# Editing a minibinder against Mytilus thiamine pyrophosphokinase

Target, thiamine pyrophosphokinase from Mytilus: MAQLLEPLRILESNNSKCIIVMLNRPLYPDMKLIRFLWNKSVFKLSVDGGTNELYDNLSQNDECYIPDLISGDFDSLRPGVKEFFENKGVEIVSTPDQNYTDFTKALQLLAENMKLIKMNASCVIVLGAFGGRLDQIFANIDTLFHFEFSIPIYLMSESNLAVLLKEGSYKISVKSSFRDDWCGMVPMGEPCESVSTTGLKWNLNKQRLKFGELISTSNTFESGQTESVEIETDKPLLWTMGYSQF

Starting design, a 63-residue minibinder: MSVLERHIAKIRERYPGFDEIVVSPDPKSDTIVIIRVIEYADGEVLVIIKYRLDLDSGKLTLY

Predicted structure:
């Protein structure tokens, strides 16, 4: 059976809720997306220096946006910011293991807490995953390979959304007023020996995708009326698409 | 206790709430096993965490 993904539903529906993981590269200068998602989140984890950005931009106004959990090795978390959230009763968890990134360690903590959280979340939204150092962007994508949650994990920036499709069949809902015209499929791990699609302008039919041979970038939807894209892949495949911030 | 058994015990200590640990061989290597740590809720998979264990070196890494 194909797995249904609705990457833009969190932007469309008042009833959709999410989990936020806020990394160290927040979407500035426009805080509208972060404020919107914060109000739709049932659990909020801020990671290291991303906590400073939360404090500087969200907590200093007349509203106080408090995370549920702060994690990291705290190299970049300012002591005054740490103290502020400690005084609010926020749980702070040190993740000193140097074998993994702060994002990987944050997802380990989230995995440990998933049963206890008992949430109506439809997805995990990772903010600040794209931007700054290119090697960190690749590291954030690499992290997705290690985890499979019952809800999808979306990496989001100001105009980009990505999700790692594991081996299998997927139906991706793309009907949304926020949708941009472009999408892509990138074989970030092993080569995909057989990728098949419907709903795209340039569909694949049991097509091999491999860096240095062929990847699918600058693809688009079959028409403005396209409601879904179907993808079957034999190896993990990164789906990426554009969206408009509101 | 074998290398595998020691690492399974460590995984159980880290994730005491997980329901199942599944070990399978890597089809491409005689010395590699893949370890899936699985938690269920309401009869459905809630979380899977994957590890790779090299039986020769004893190295355990996220996979």
């Amino acid at each position: 059976m194909a797995q249904l993904l609705e990457p833009l539903r969190i932007l469309e529906s008042n009833n959709s809720k999410c989990i936020i993981v806020m990394l160290n590269r927040p979407l500035y200068p426009d805080m509208k997306l972060i404020r919107f998602l914060w109000n739709k989140s049932v659990f909020k984890l801020s990671v290291d220096g991303g906590t400073n950005e939360l404090y500087d931009n969200l907590s200093q106004n007349d509203e106080c946006y408090i995370p549920d959990l702060i994690s990291g090795d705290f190299d970049s978390l300012r002591p005054g910011v740490k103290e502020f959230f400690e005084n609010k009763g926020v749980e702070i968890v040190s993740t000193p293991d140097q074998n993994y990134t702060d994002f990987t360690k944050a997802l380990q903590l989230l995995a440990e807490n998933m049963k206890l959280i008992k949430m109506n979340a439809s997805c995990v939204i990772v903010l600040g995953a794209f931007g700054g150092r290119l090697d960190q962007i690749f590291a954030n994508i690499d992290t997705l390979f290690h985890f499979e949650f019952s809800i999808p994990i979306y990496l989001m920036s100001e105009s980009n959304l990505a999700v790692l499709l594991k081996e299998g069949s997927y139906k991706i809902s793309v009907k949304s007023s926020f949708r941009d015209d472009w999408c892509g499929m990138v074989p970030m791990g092993e080569p995909c020996e057989s990728v098949s699609t419907t709903g795209l302008k340039w569909n694949l039919n049991k097509q091999r995708l491999k860096f240095g041979e062929l990847i699918s970038t600058s693809n688009t939807f079959e028409s403005g009326q396209t409601e879904s894209v179907e993808i079957e892949t034999d190896k993990p495949l990164l789906w990426t698409m554009g969206y408009s911030q509101f | 206790m074998s290398v595998l058994e020691r690492h399974i015990a460590k995984i159980r200590e880290r994730y005491p709430g997980f329901d199942e640990i599944v070990v399978s061989p890597d089809p491409k290597s005689d010395t590699i096993v893949i370890i899936r740590v699985i938690e269920y809720a309401d009869g459905e998979v809630l979380v899977i965490i994957k590890y790779r264990l090299d039986l020769d070196s004893g190295k355990l890494t996220l996979y």

The site comprised a target helix bearing Gln108, Ala111, Glu112, Met114 and Lys115, the neighbouring stretch from His146 to Ser150, and loop residues Tyr100 and Glu190. The binder's third strand paired with that stretch through backbone hydrogen bonds. Below, residues numbered up to 63 are the binder's, and higher numbers are the target's.

All structures and binding changes were computed, not measured, and reflect how a prediction model rated each interface.

## 1. S24T+V45P

Binder Ser24, in the first strand, had no stable target contact, and Val45, in the third, only grazed Ser150. The prediction placed S24T+V45P above the starting design, making it the working design. The contacts were unchanged and did not explain the gain, though threonine's preference for strands or proline's rigidity may have steadied the fold.

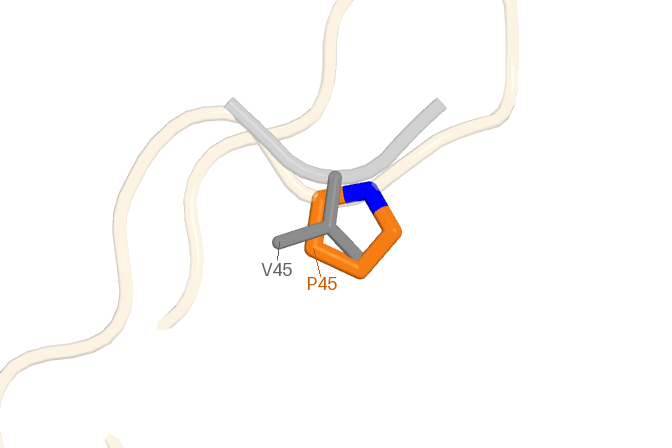
V45P, with the old side chain gray and the new one orange; target residues, blue in these close-ups, are too distant to appear. Each close-up shows one of several predicted models, with close polar atoms joined by dashes; some don't hold up in repeat predictions, and the text doesn't count them.

## 2. R14E+Y51E

Arg14, on the binder's helix, formed a salt bridge with target Glu112, while Tyr51, in the third strand, brushed Gln108. The expected effect on affinity was strongly detrimental. The model could not place this candidate reliably. Glu14 would probably repel Glu112, although losing the Tyr51 ring could also have mattered.

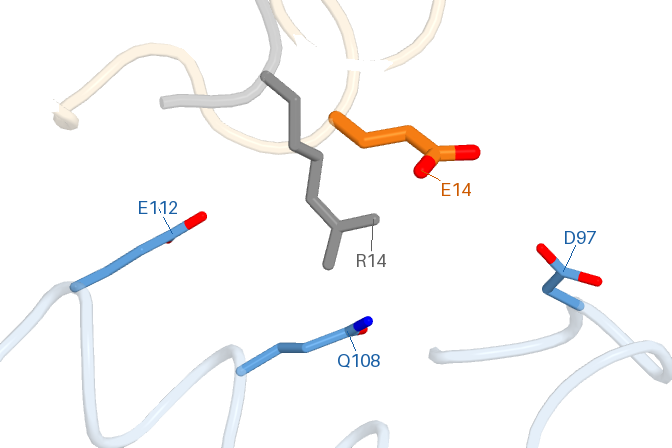
R14E with target Asp97, Gln108 and Glu112.

## 3. E39L+Y40L

In the second strand, Glu39 lay against target Lys115 and formed a salt bridge with it, and Tyr40 hydrogen-bonded to the same lysine through its backbone. The predicted call was better, and both edits were carried forward. Leu39 still rested on Lys115, and Leu40 kept the backbone bond. That salt bridge was evidently dispensable, perhaps because lysine's long hydrocarbon stem makes a good partner for leucine.

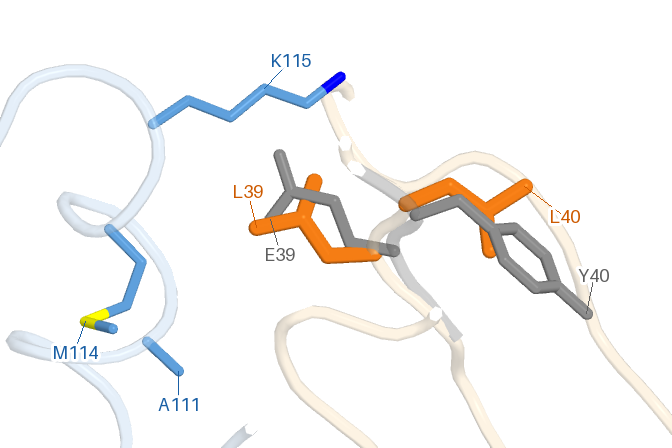
E39L+Y40L with target Ala111, Met114 and Lys115.

## 4. L39Q+L46H

Leu39 touched target Lys115. Leu46, in the third strand, covered Met114 and Lys115 and shared a backbone hydrogen bond with Ser150. The modelled effect on binding was sharply negative, and no dependable complex emerged. Two polar replacements probably left this hydrophobic patch poorly covered.

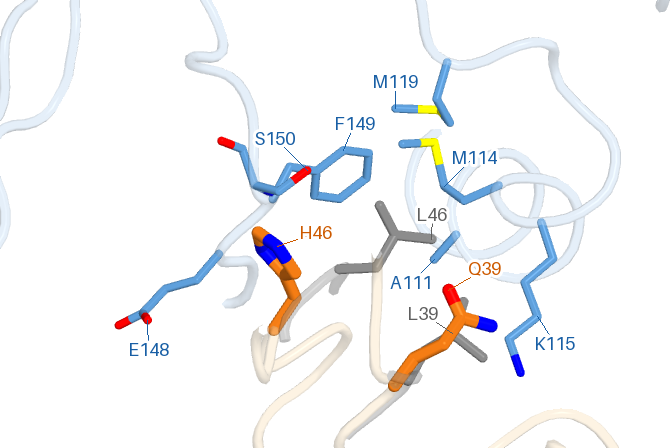
L39Q+L46H laid onto the earlier design's pose, with target residues including Met114, Lys115 and Ser150.

## 5. F18Y+D19E

Phe18, in the loop after the binder's helix, sat against target Ala111, and Asp19 formed a salt bridge with Lys115. In the prediction, this candidate looked like a large step backward. Tyr18 hydrogen-bonded to the Ala111 backbone and Glu19 kept the bridge, but Leu40 lost its bond to Lys115. The added hydroxyl or the longer acid may have disturbed a close fit.

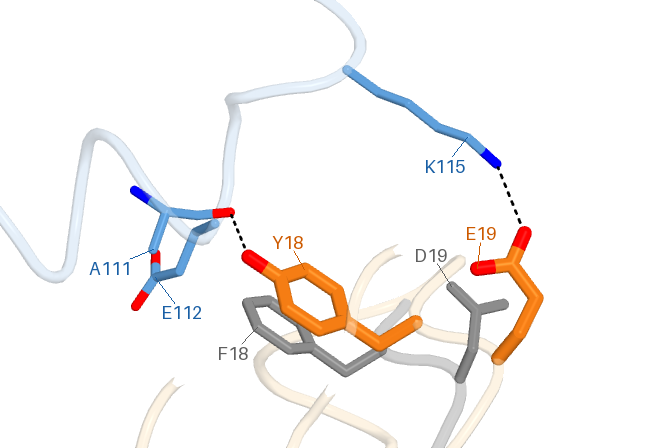
F18Y+D19E with target Ala111, Glu112 and Lys115.

## 6. V47T+L62E

Val47, in the third strand, nestled among target Ala111, Met114 and Phe149. Leu62, in the fourth, contacted Tyr100 and His146, with a backbone hydrogen bond to Tyr100. Modelling suggested much poorer binding and gave no trustworthy placement. Threonine has nearly valine's shape, but burying its hydroxyl is costly, as is burying a glutamate against aromatic rings. Either could have been responsible.

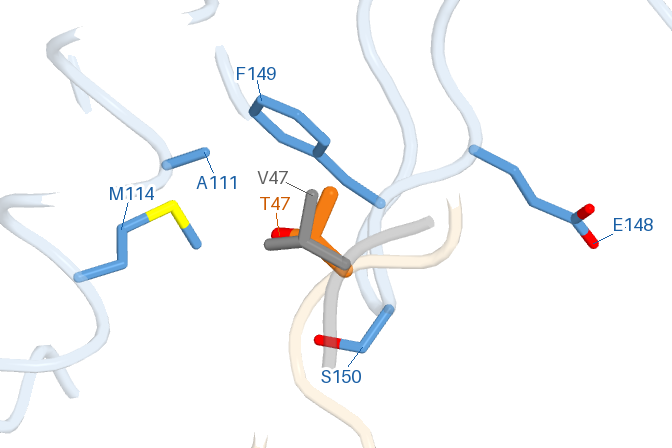
V47T with target residues including Ala111, Met114 and Phe149.

## 7. R14Y+D19F+L39W+Y63G

Arg14 and Asp19 formed salt bridges with target Glu112 and Lys115, respectively. Leu39 leaned on Lys115, and the terminal Tyr63 made a backbone hydrogen bond to His146. The prediction placed this candidate far below the working design, with its position on the target uncertain. Both bridging charges were gone, and three new aromatic side chains may have crowded the target helix.

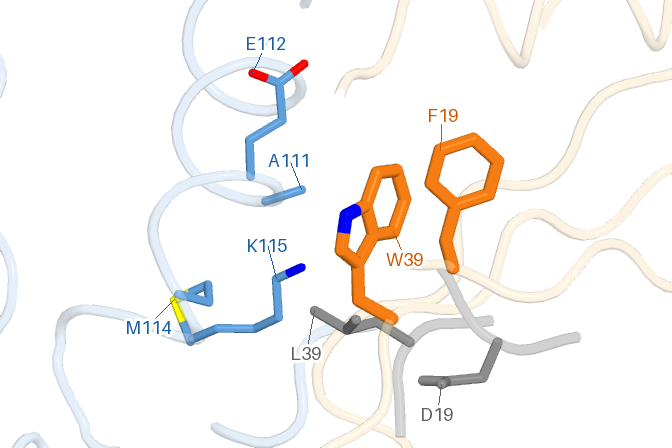
L39W+D19F with target Ala111, Glu112, Met114 and Lys115.

## 8. F18N+V47Y

Phe18 and Val47 both touched target Ala111, and Val47 also reached Met114 and Phe149. The expected effect on affinity was severely detrimental. No reliable binding geometry was found. Asparagine gave up a hydrophobic ring, while tyrosine was probably too large for the space valine had filled.

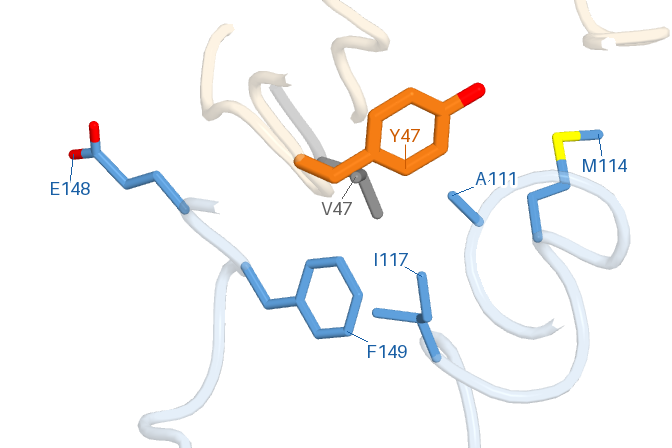
V47Y with target residues including Ala111, Met114 and Phe149.

## 9. D19Q+L46R

Asp19 paired with the charge of target Lys115, while Leu46 lay across Met114 and Lys115. The predicted call was worse.

Gln19 made no lasting contact. Arg46 kept Met114 and the backbone bond to Ser150 but lost Lys115, as did Leu39. Around the target helix, Arg14 replaced Tyr15 in bonding to Gln108, and Tyr15 replaced Phe18 against Ala111. Adding a positive charge near Lys115 while removing a negative one plausibly unsettled this region.

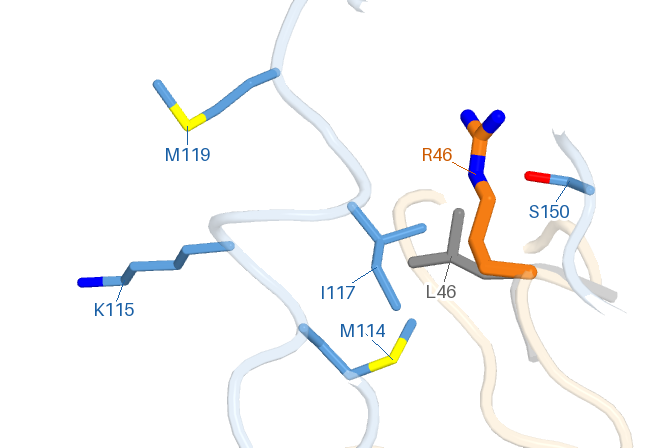
L46R with target residues including Met114, Lys115 and Ser150.

## 10. F18V+Y63N

Phe18 rested on target Ala111, and the Tyr63 backbone bonded to His146. The modelled effect on binding was negative. Val18 had no persistent contact, probably being too short, and Asn63 only skimmed Phe145 and His146. New hydrogen bonds from Arg14 to Gln108 and from the Gly17 backbone to Lys115 apparently did not compensate.

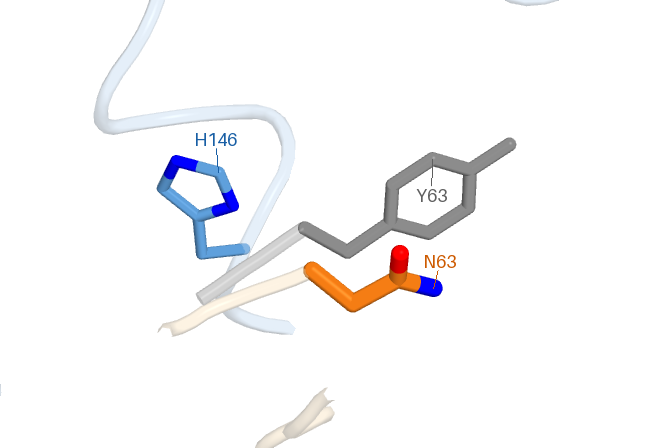
Y63N with target His146.

## 11. D19H+P45F+V47A+Y63F

Asp19 bridged to target Lys115, and Pro45 grazed Ser150. Val47 contacted Ala111, Met114 and Phe149, and Tyr63 bonded to His146 through its backbone. As modelled, the candidate looked like a major setback.

Phe45 spread across Glu148, Phe149 and Ser150, and Phe63 kept the backbone bond. However, His19 lost the bridge, Ala47 reached only Phe149, and Phe18 left Ala111. Extra contact at the edge seemingly could not make up for an underfilled centre.

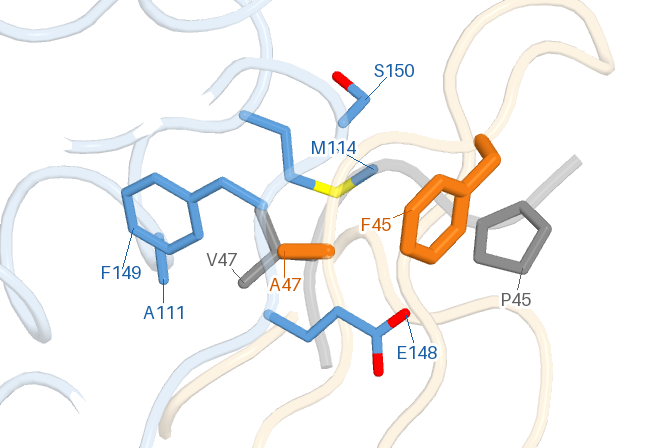
V47A+P45F with target Ala111, Met114, Glu148, Phe149 and Ser150.

## 12. R14K+L46I+V47L+L62F

Arg14 paired with target Glu112. Leu46 and Val47 covered the patch around Met114, and Leu62 met Tyr100 and His146. Modelling suggested far poorer binding.

Lys14 traded the salt bridge for contact with Tyr100 and a backbone bond to Gln108. Ile46 added Ala111 to its contacts, Leu47 exchanged Met114 for Phe147, and Phe62 lost the backbone bond to Tyr100. Tyr15's bond to Gln108 and Phe18's contact with Ala111 also disappeared. Although each edit was chemically conservative, the altered shapes together appeared to reseat the binder.

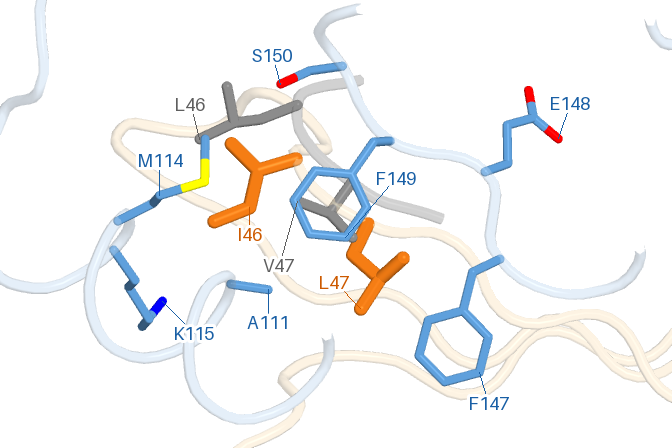
L46I+V47L with target residues including Ala111, Met114, Phe147 and Phe149.

## 13. Y15G+L40Y

Tyr15, just past the binder's helix, hydrogen-bonded to target Gln108 and lay against Glu112. Leu40 made a backbone bond to Lys115. The prediction placed this candidate well below the working design.

Gly15 and Tyr40 retained only faint contacts with Glu112 and Lys115, respectively. Phe18 left Ala111, and Lys50 lost its backbone pairing with His146. Since the starting design had accommodated Tyr40, the likelier cause was glycine, which removed the ring and could have loosened the loop.

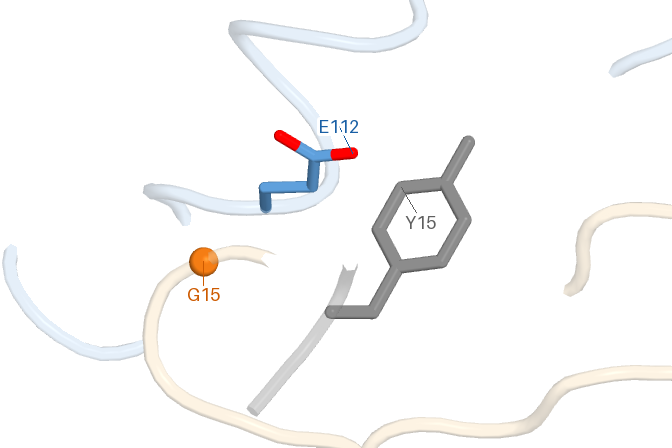
Y15G with target Glu112, the old binder laid onto the new pose.

## 14. A9Q+I11L+R52Q+T61Q

Ala9 and Ile11 in the helix and Arg52 in the third strand had no regular target contact. Thr61, in the fourth strand, brushed Tyr100. The expected effect on affinity was beneficial, and all four edits entered the working design. Gln61 still just brushed Tyr100 and the others stayed clear, so the contacts offered no explanation. Glutamine and leucine both suit helices, which may have helped the fold.

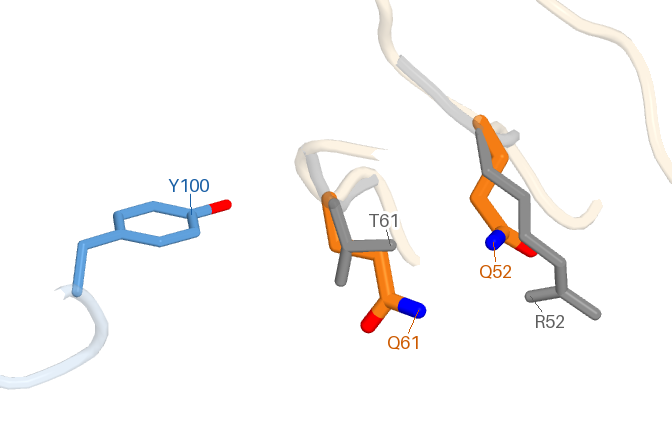
T61Q+R52Q with target Tyr100.

## 15. I48E+Y63I

Ile48, in the third strand, lay against target Glu148 and paired with its backbone. Tyr63 made a backbone bond to His146. The predicted call was much worse.

Both new residues kept those hydrogen bonds, but Glu48 brought a negative charge close to Glu148. The Lys50 pairing with His146 and the salt bridge from binder Lys28 to Glu190 were lost. Repulsion between the strands was a plausible cause, though Ile63 may have contributed.

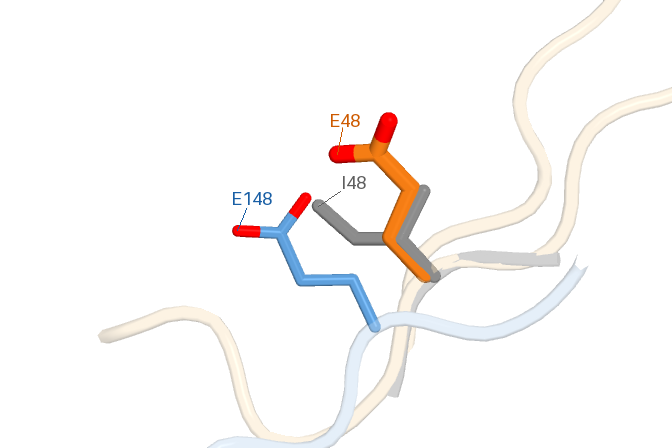
I48E with target Glu148.

## 16. H7N+A41E

Neither His7, in the helix, nor Ala41, in the second strand, made sustained contact with the target. The modelled effect on binding was positive, and both edits were kept. The new residues also stayed off the target, leaving the gain unexplained. Asp19 lost its salt bridge to Lys115, suggesting that this pairing was not essential.

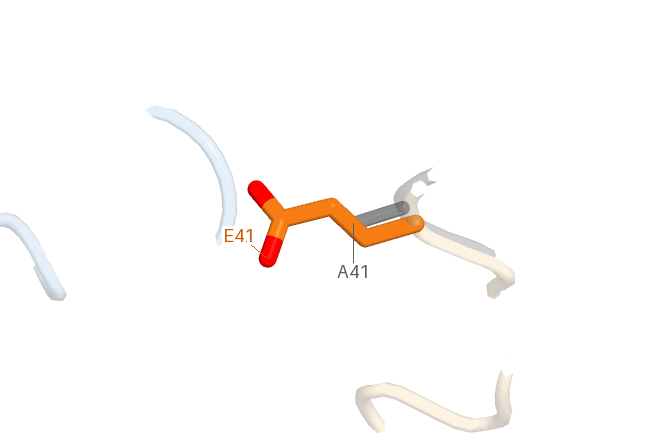
A41E, with no target residue near enough to be drawn.

## The resulting design

Candidate 16 was the best overall, combining the edits of candidates 1, 3, 14 and 16. Its predicted binding was far better than that of the starting design, and its interface was modelled with confidence.

Final sequence: MSVLERNIQKLRERYPGFDEIVVTPDPKSDTIVIIRVILLEDGEPLVIIKYQLDLDSGKLQLY

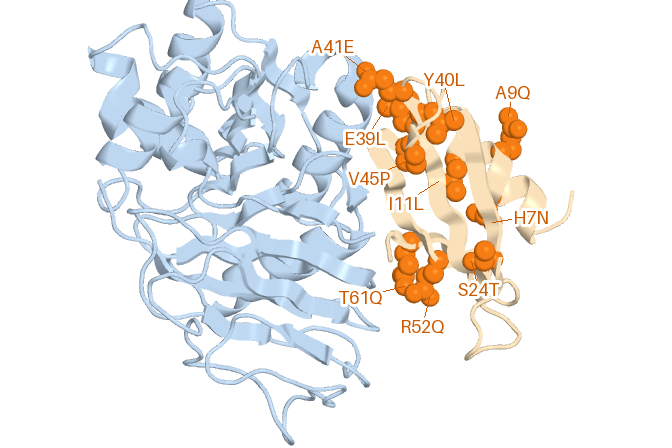
The whole final complex, with the target pale blue, the binder pale orange and side chains that differ from the start as orange spheres.

## What the target wants from a binder

Every candidate combined edits, so preferences at individual positions are inferences. The predictions favored a binder strand whose backbone at positions 46, 48 and 50 paired with target Ser150, Glu148 and His146. They also favored closely fitted hydrophobic side chains: Leu46 over Met114 and Lys115, Val47 among Ala111, Met114 and Phe149, Ile48 beside Glu148, and Ile49 against Ala111 and Phe147.

Along the target helix, the preferred arrangement had Arg14 pairing with Glu112, Tyr15 bonding to Gln108, Phe18 covering Ala111 and Leu39 resting on Lys115. Salt bridges to that lysine appeared optional. Elsewhere, Leu62 and Tyr63 held the binder's end against Tyr100 and His146, and Lys28 paired with Glu190.

The predictions disfavored candidates with acids facing Glu112 or Glu148, polar groups in the hydrophobic patch, or any of the replacements tried for Phe18 and Val47, whether larger, smaller or similar in size. Apart from E39L+Y40L, the favored edits lay at the margin of the interface or away from it, leaving its central side chains intact.